The chemical problem at this site is to bind a surface that is both greasy and charged. The target, a HEAT repeat-containing protein from Desulfofustis (possibly a single domain of it), presents helices on which hydrocarbon side chains lie beside acidic ones. A binder has to cover the hydrocarbon without taking water from a carboxylate and offering nothing in return.

Target sequence: MDDELLQVIKDFLNMGHVDNIVAMFHRGACPFGWTGAILDDERLTVRLGVAVVFEELQRRRAERMGSAISSLMPLLASEHAYLRGDAITVLGFIATPEALELIRAQADDPHPLVREIVADILTEQPDRGEQSGS

The binder is a nanobody of 119 residues, numbered sequentially along the chain rather than by an antibody scheme.

Starting design: QVQLVESGGGLVQAGGSLRLSCTASGRDVSDYDYAWFRQAPGKEREFLATVRRSFGAKYYMDSVKGRFTISRDKGKNTVYLQMDSLKPEDTAVYYCTAIDYLNYEPKYWGQGTQVTVSS

In silico complex, binder last:
Amino acid sequence: MDDELLQVIKDFLNMGHVDNIVAMFHRGACPFGWTGAILDDERLTVRLGVAVVFEELQRRRAERMGSAISSLMPLLASEHAYLRGDAITVLGFIATPEALELIRAQADDPHPLVREIVADILTEQPDRGEQSGS
Amino acid sequence: QVQLVESGGGLVQAGGSLRLSCTASGRDVSDYDYAWFRQAPGKEREFLATVRRSFGAKYYMDSVKGRFTISRDKGKNTVYLQMDSLKPEDTAVYYCTAIDYLNYEPKYWGQGTQVTVSS
Repeated sequence: MDDELLQVIKDFLNMGHVDNIVAMFHRGACPFGWTGAILDDERLTVRLGVAVVFEELQRRRAERMGSAISSLMPLLASEHAYLRGDAITVLGFIATPEALELIRAQADDPHPLVREIVADILTEQPDRGEQSGS
Repeated sequence: QVQLVESGGGLVQAGGSLRLSCTASGRDVSDYDYAWFRQAPGKEREFLATVRRSFGAKYYMDSVKGRFTISRDKGKNTVYLQMDSLKPEDTAVYYCTAIDYLNYEPKYWGQGTQVTVSS
């Protein structure tokens, strides 16, 4: 991973230049496998920026978003509830069957705000997997 | 096109709690992020917390993390700010805002509600 490029991406998100980062993912200039490293930042605007980027990629129906999943998995075990919640949010925008299974696995998170995020994501998903009533 | 009405402000002693409400009405209210800002006397407006339009993801400034909780009720188009362990430094006018998610800019503001924390 190019540490200088990673820092530039984080700095752009911190400045609100989300469109630049969306374009980088779309063109393959930023590998999706970097997502977890980008998200793991103490700065709120960087983490918010990652969520906005993935929401926009979902809206544009970007391909290969699922390749970000492996980089997010360590964050699901973070001691910080906010980081677990932020990783779950990004998985919600990825919305592949694998991402949704990982989200469902977090339904019993010890932190109530994380459980709320899981519930909200599963309620907001279109009919792509399980139906209500199971 | 979005109108925001805040309520729940008032006078409270240090260590106390208040819950602010912000009801959104108008066109496309579900398409915005919602946030709370505050402005203390003689200071610039300060961002506190936001709740995202999708999935209810929440983001807090360090100055309020652990003491304030933002939430929303999608069925009522209402955003809340639960404020616990209040300090005199929290005295301010609190504003609800609707934010265009892509550019992080407040687009609509409420009129504000006064919170006063006495020592």

All structures and outcomes here are computed, not measured, and each edit is judged at the predicted interface.

At the start, the nanobody's CDR2 loop reaches from the target's Leu44 and Leu48, past Glu55, to Phe93, Ile121 and Glu124. CDR3 lies against the target's Val18, Leu48 and Val52. The starting design is the first running best.

## Trial 1: Tyr101 in CDR3

Changing the binder's tyrosine 101 to phenylalanine ranks worse than the running best. Tyr101 rests against the target's Val52 and Glu55 and forms a hydrogen bond with Glu56. Phenylalanine, which lacks the hydroxyl, keeps only the contact with Glu55. Elsewhere, the binder's Arg52 loses touch with the target's Leu48, and its Phe55 no longer lies against Glu124. The hydroxyl may help to seat the loop in these acidic surroundings, so Tyr101 stays.

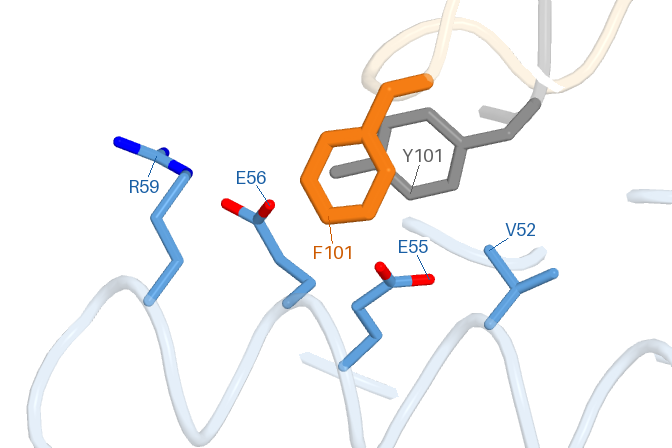
Tyrosine 101 to phenylalanine, with the old side chain in gray, the new one in orange and the target's Val52, Glu55, Glu56 and Arg59 in blue. These views use one predicted model apiece and draw its polar contacts as dashes; the description keeps to bonds found in a majority of the models.

## Trial 2: Tyr59 in CDR2

The edit of tyrosine 59 to valine is predicted to be very harmful. The tyrosine ring covers the target's Leu44 and Leu48, and with valine the complex cannot be modelled reliably. Valine is hydrophobic but short, and it probably cannot span the two leucines as a broad ring does.

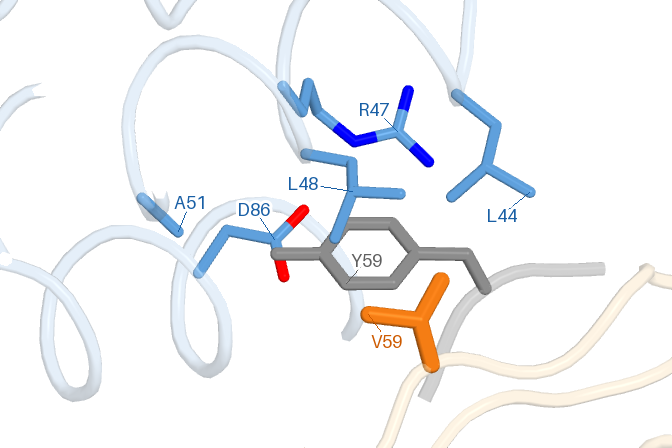
Tyrosine 59 to valine, near the target's Leu44, Arg47, Leu48, Ala51 and Asp86.

## Trial 3: Phe55 in CDR2

With phenylalanine 55 changed to glycine, predicted binding is greatly reduced. Phe55 nestles among the target's Gly92, Phe93, Ile121 and Glu124, with a backbone hydrogen bond to Glu124. The glycine variant has no dependable binding geometry. Removing the side chain presumably leaves this largely nonpolar patch uncovered, and glycine may also loosen the loop.

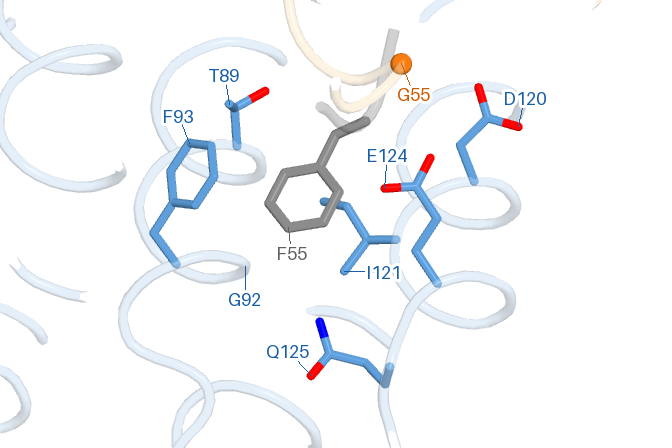
Phenylalanine 55 to glycine, laid onto the earlier design's pose beside the target's Gly92, Phe93, Ile121 and Glu124.

## Trial 4: Leu102 in CDR3

Changing leucine 102 to serine leaves predicted binding essentially unchanged. Leucine only grazes the target's Val18, Asp19 and Val52, and serine still brushes Val18 and Asp19. A side chain at the rim buries little surface, which may be why a small polar one serves about as well. The running best keeps its leucine.

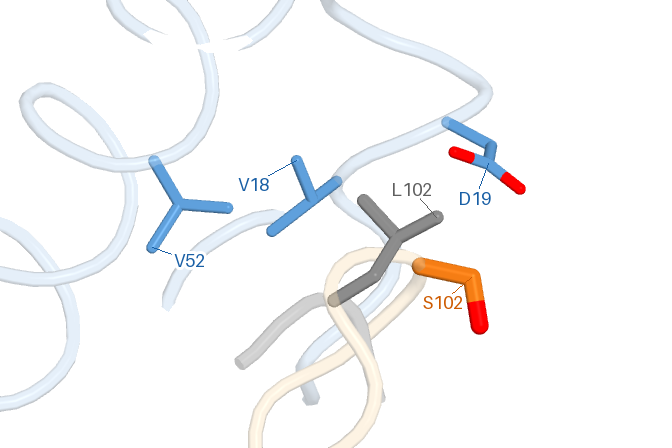
Leucine 102 to serine, beside the target's Val18, Asp19 and Val52.

## Trial 5: Arg52 in CDR2

The design with arginine 52 changed to glutamine ranks worse. The binder's Arg52 lies along the target's Leu48 and forms a salt bridge with Glu55. With glutamine, the placement of the nanobody becomes uncertain. An amide can donate hydrogen bonds, but it is neutral and has less reach, so it is likely a weaker partner for the carboxylate.

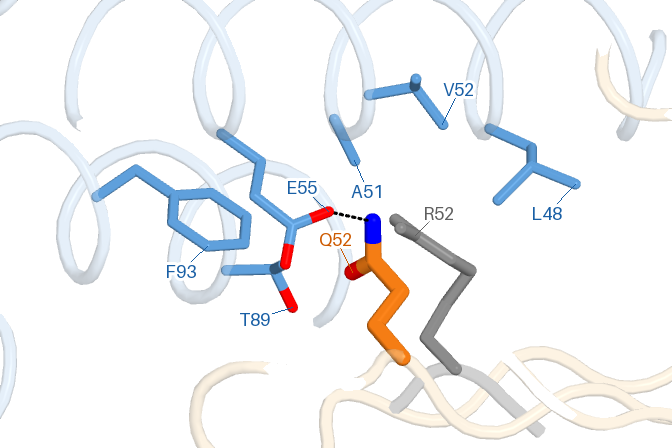
Arginine 52 to glutamine, near the target's Leu48, Val52 and Glu55.

## Trial 6: Phe55 in CDR2

Changing phenylalanine 55 to histidine is predicted to do substantial harm. The original ring sits against the target's Gly92, Phe93, Ile121 and Glu124, whereas the histidine variant yields no trustworthy model of the complex. Imidazole is flat and aromatic, but it is also smaller and more polar. Aromaticity alone seems insufficient for this patch.

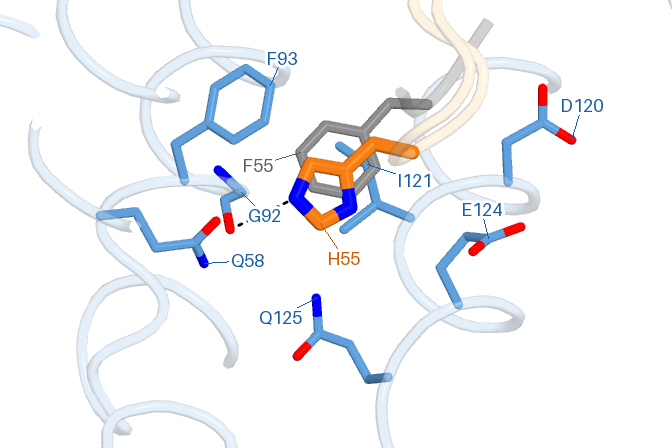
Phenylalanine 55 to histidine, with the target's Gly92, Phe93, Ile121 and Glu124 around it.

## Trial 7: Tyr104 in CDR3

The edit of tyrosine 104 to tryptophan improves predicted binding. Tyrosine touches the target's Gly16, Val18, Leu48 and Val52 and forms a hydrogen bond with the backbone of Gly49. Tryptophan keeps only the contact with Leu48, so the contacts alone do not explain the gain. The larger indole may be a better cover for the leucine, but that is conjecture. Trp104 is carried forward in the new running best.

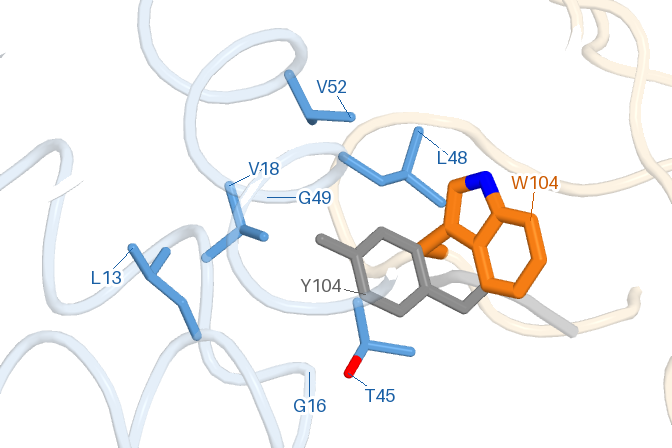
Tyrosine 104 to tryptophan, among the target's Gly16, Val18, Leu48, Gly49 and Val52.

## Trial 8: Tyr59 in CDR2

Changing tyrosine 59 to glutamine ranks far worse than the running best. The ring that lies across the target's Leu44 and Leu48 is gone, and the prediction no longer settles on a credible arrangement. Glutamine reaches farther than valine, but its polar amide is probably a poor match for leucines, which offer no side-chain hydrogen bonds.

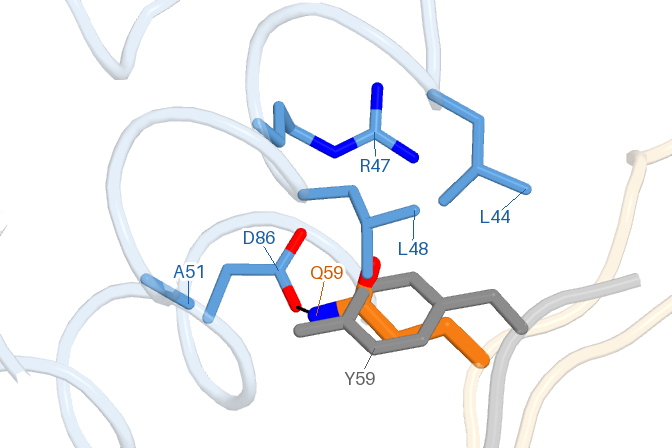
Tyrosine 59 to glutamine, near the target's Leu44, Arg47, Leu48, Ala51 and Asp86.

## Trial 9: Phe55 in CDR2

Phenylalanine 55 to glycine, now made in the design carrying Trp104, sharply reduces predicted binding. Once again, taking the ring away from the target's Gly92, Phe93, Ile121 and Glu124 leaves the complex poorly defined. The gain in CDR3 apparently cannot make up for this loss in CDR2.

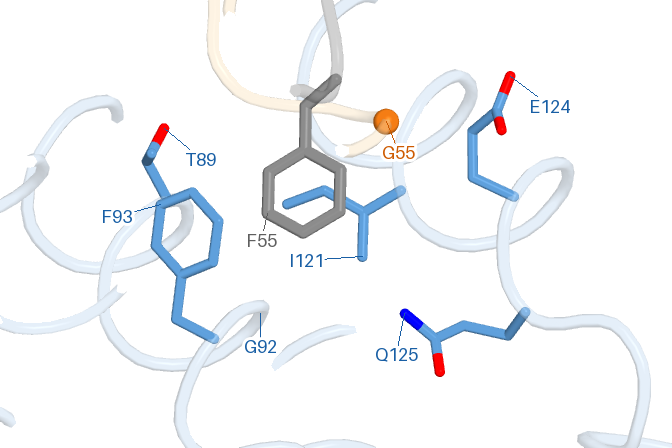
Phenylalanine 55 to glycine, near the target's Thr89, Gly92, Phe93, Ile121 and Glu124.

## Trial 10: Tyr59 in CDR2

The change of tyrosine 59 to leucine is predicted to be strongly harmful. Leucine would seem a natural partner for the target's Leu44 and Leu48, yet it gives no reliable complex where tyrosine contacts both. Hydrophobicity is evidently not enough in these models, and the length or flat face of the ring may be what counts.

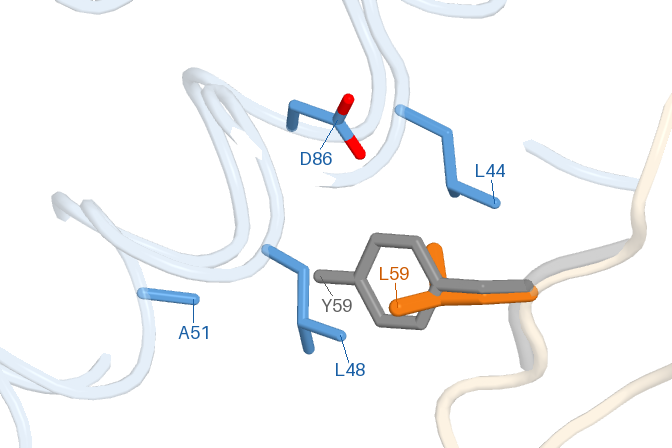
Tyrosine 59 to leucine, laid onto the earlier design's pose beside the target's Leu44, Leu48, Ala51 and Asp86.

## Trial 11: Tyr59 in CDR2

With tyrosine 59 changed to lysine, the design ranks much worse. Tyrosine's contact with the target's Leu44 and Leu48 again gives way to an uncertain model. Lysine has length, but it is narrow, flexible and charged at the tip. Every replacement tried here lacks the ring, which suggests that its shape matters, although none separates the ring's role from the hydroxyl's.

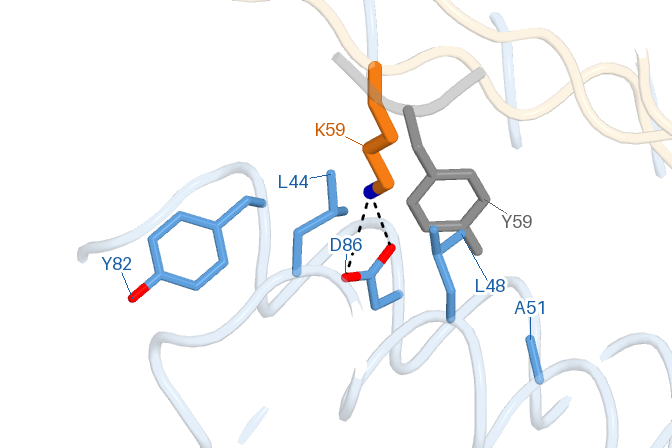
Tyrosine 59 to lysine, near the target's Leu44, Leu48, Tyr82 and Asp86.

## Trial 12: Ser54 in CDR2

Changing serine 54 to arginine is predicted to be helpful. Serine forms a hydrogen bond with the target's Glu55 and touches Phe93. Arginine gives up that bond but lies against both residues, and it adds a hydrogen bond to Gln58 and a salt bridge to Glu124. Its long stem and charged tip seem well suited to a spot where an aromatic ring adjoins acids. Although the binder's Tyr101 loses contact with the target's Val52, Arg54 joins Trp104 in the running best.

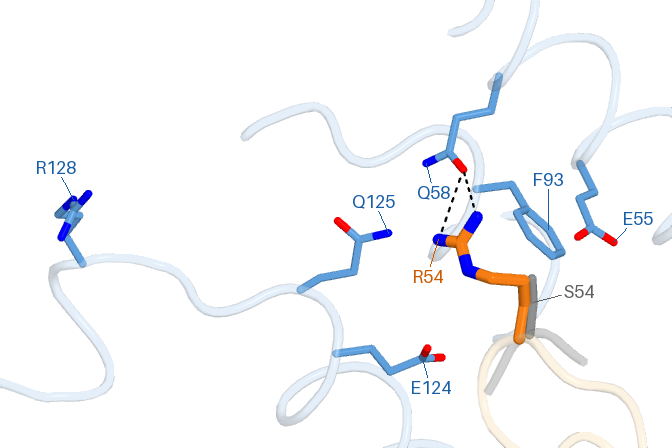
Serine 54 to arginine, with the target's Glu55, Gln58, Phe93 and Glu124.

## Trial 13: Arg52 in CDR2

Predicted binding is greatly reduced by changing arginine 52 to serine. In the running best, Arg52 forms a salt bridge with the target's Glu55, and without it the nanobody cannot be placed with confidence. Serine, like glutamine, lacks both the charge and the reach. The neighbouring Arg53 and Arg54 do not appear to stand in for it.

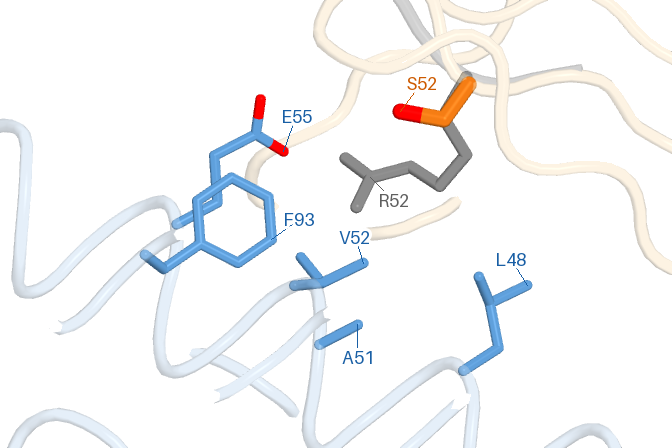
Arginine 52 to serine, near the target's Leu48, Val52, Glu55 and Phe93.

## Trial 14: Phe55 in CDR2

The edit of phenylalanine 55 to tyrosine ranks far worse. Tyrosine preserves the contacts with the target's Gly92, Phe93, Ile121 and Glu124, along with the backbone hydrogen bond to Glu124. It even adds a hydrogen bond to the backbone of Gly92, so the contacts do not account for the result. The hydroxyl may crowd the patch or cost more to dehydrate than its bond repays. Phe55 stays.

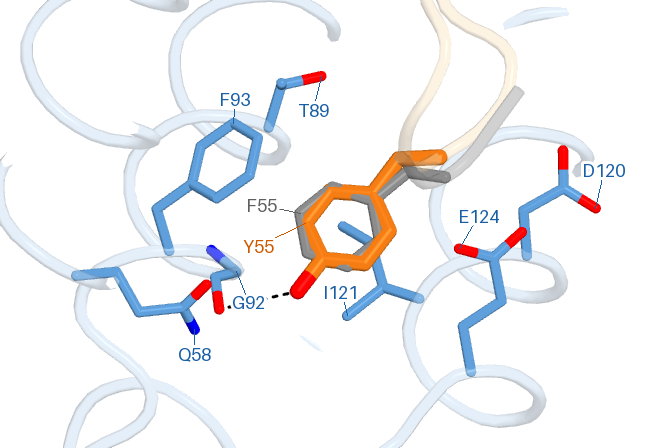
Phenylalanine 55 to tyrosine, among the target's Gly92, Phe93, Ile121 and Glu124.

## Trial 15: Leu102 in CDR3

When leucine 102 is changed to arginine, predicted binding is improved. Leucine makes only glancing contact with the target's Asp19, Glu56 and Arg59 in the running best. Arginine lies against Arg59, bringing like charges close, which by itself would not explain a gain. Elsewhere, the binder's Thr50 now meets the target's Leu48 and its Tyr101 meets Arg59. The benefit may come from this resettling of the interface or from the acidic surroundings. Arg102 is kept.

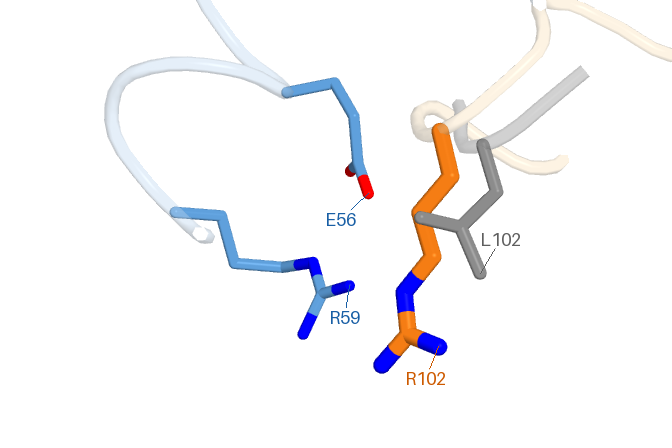
Leucine 102 to arginine, beside the target's Glu56 and Arg59.

## What the target wants

The best design overall combines serine 54 to arginine, leucine 102 to arginine and tyrosine 104 to tryptophan. It ranks far better than the start, and its interface is predicted with confidence.

Final design: QVQLVESGGGLVQAGGSLRLSCTASGRDVSDYDYAWFRQAPGKEREFLATVRRRFGAKYYMDSVKGRFTISRDKGKNTVYLQMDSLKPEDTAVYYCTAIDYRNWEPKYWGQGTQVTVSS

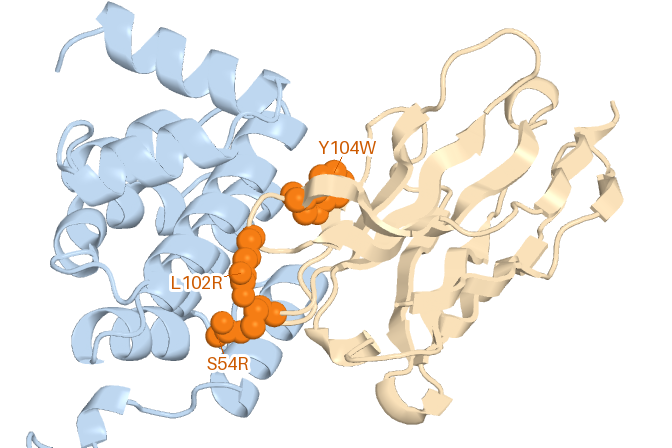
The whole final complex, with the target in pale blue, the binder in pale orange and the side chains that differ from the start as orange spheres.

The predictions favor aromatic cover for the target's nonpolar patches. In the binder, that means Phe55 against the target's Gly92, Phe93 and Ile121, Tyr59 across Leu44 and Leu48, and Trp104 on Leu48 and Val52. Between and beside these rings they favor long, positive side chains, with Arg52 paired to the target's Glu55 and Arg54 reaching Gln58 and Glu124. The binder's Arg53 and Lys58 also form salt bridges, to Glu55 and Glu116 respectively, but are untested.

In CDR3, the predictions prefer tyrosine to phenylalanine at 101, although its hydrogen bond to the target's Glu56 is absent from the final model. Position 102 is more permissive, with serine predicted to be harmless and arginine helpful.

They disfavor shorter, neutral side chains at 52, nonaromatic ones at 59, and glycine, histidine or even tyrosine at 55. At that last position, an added hydrogen bond is no substitute for the plain nonpolar ring.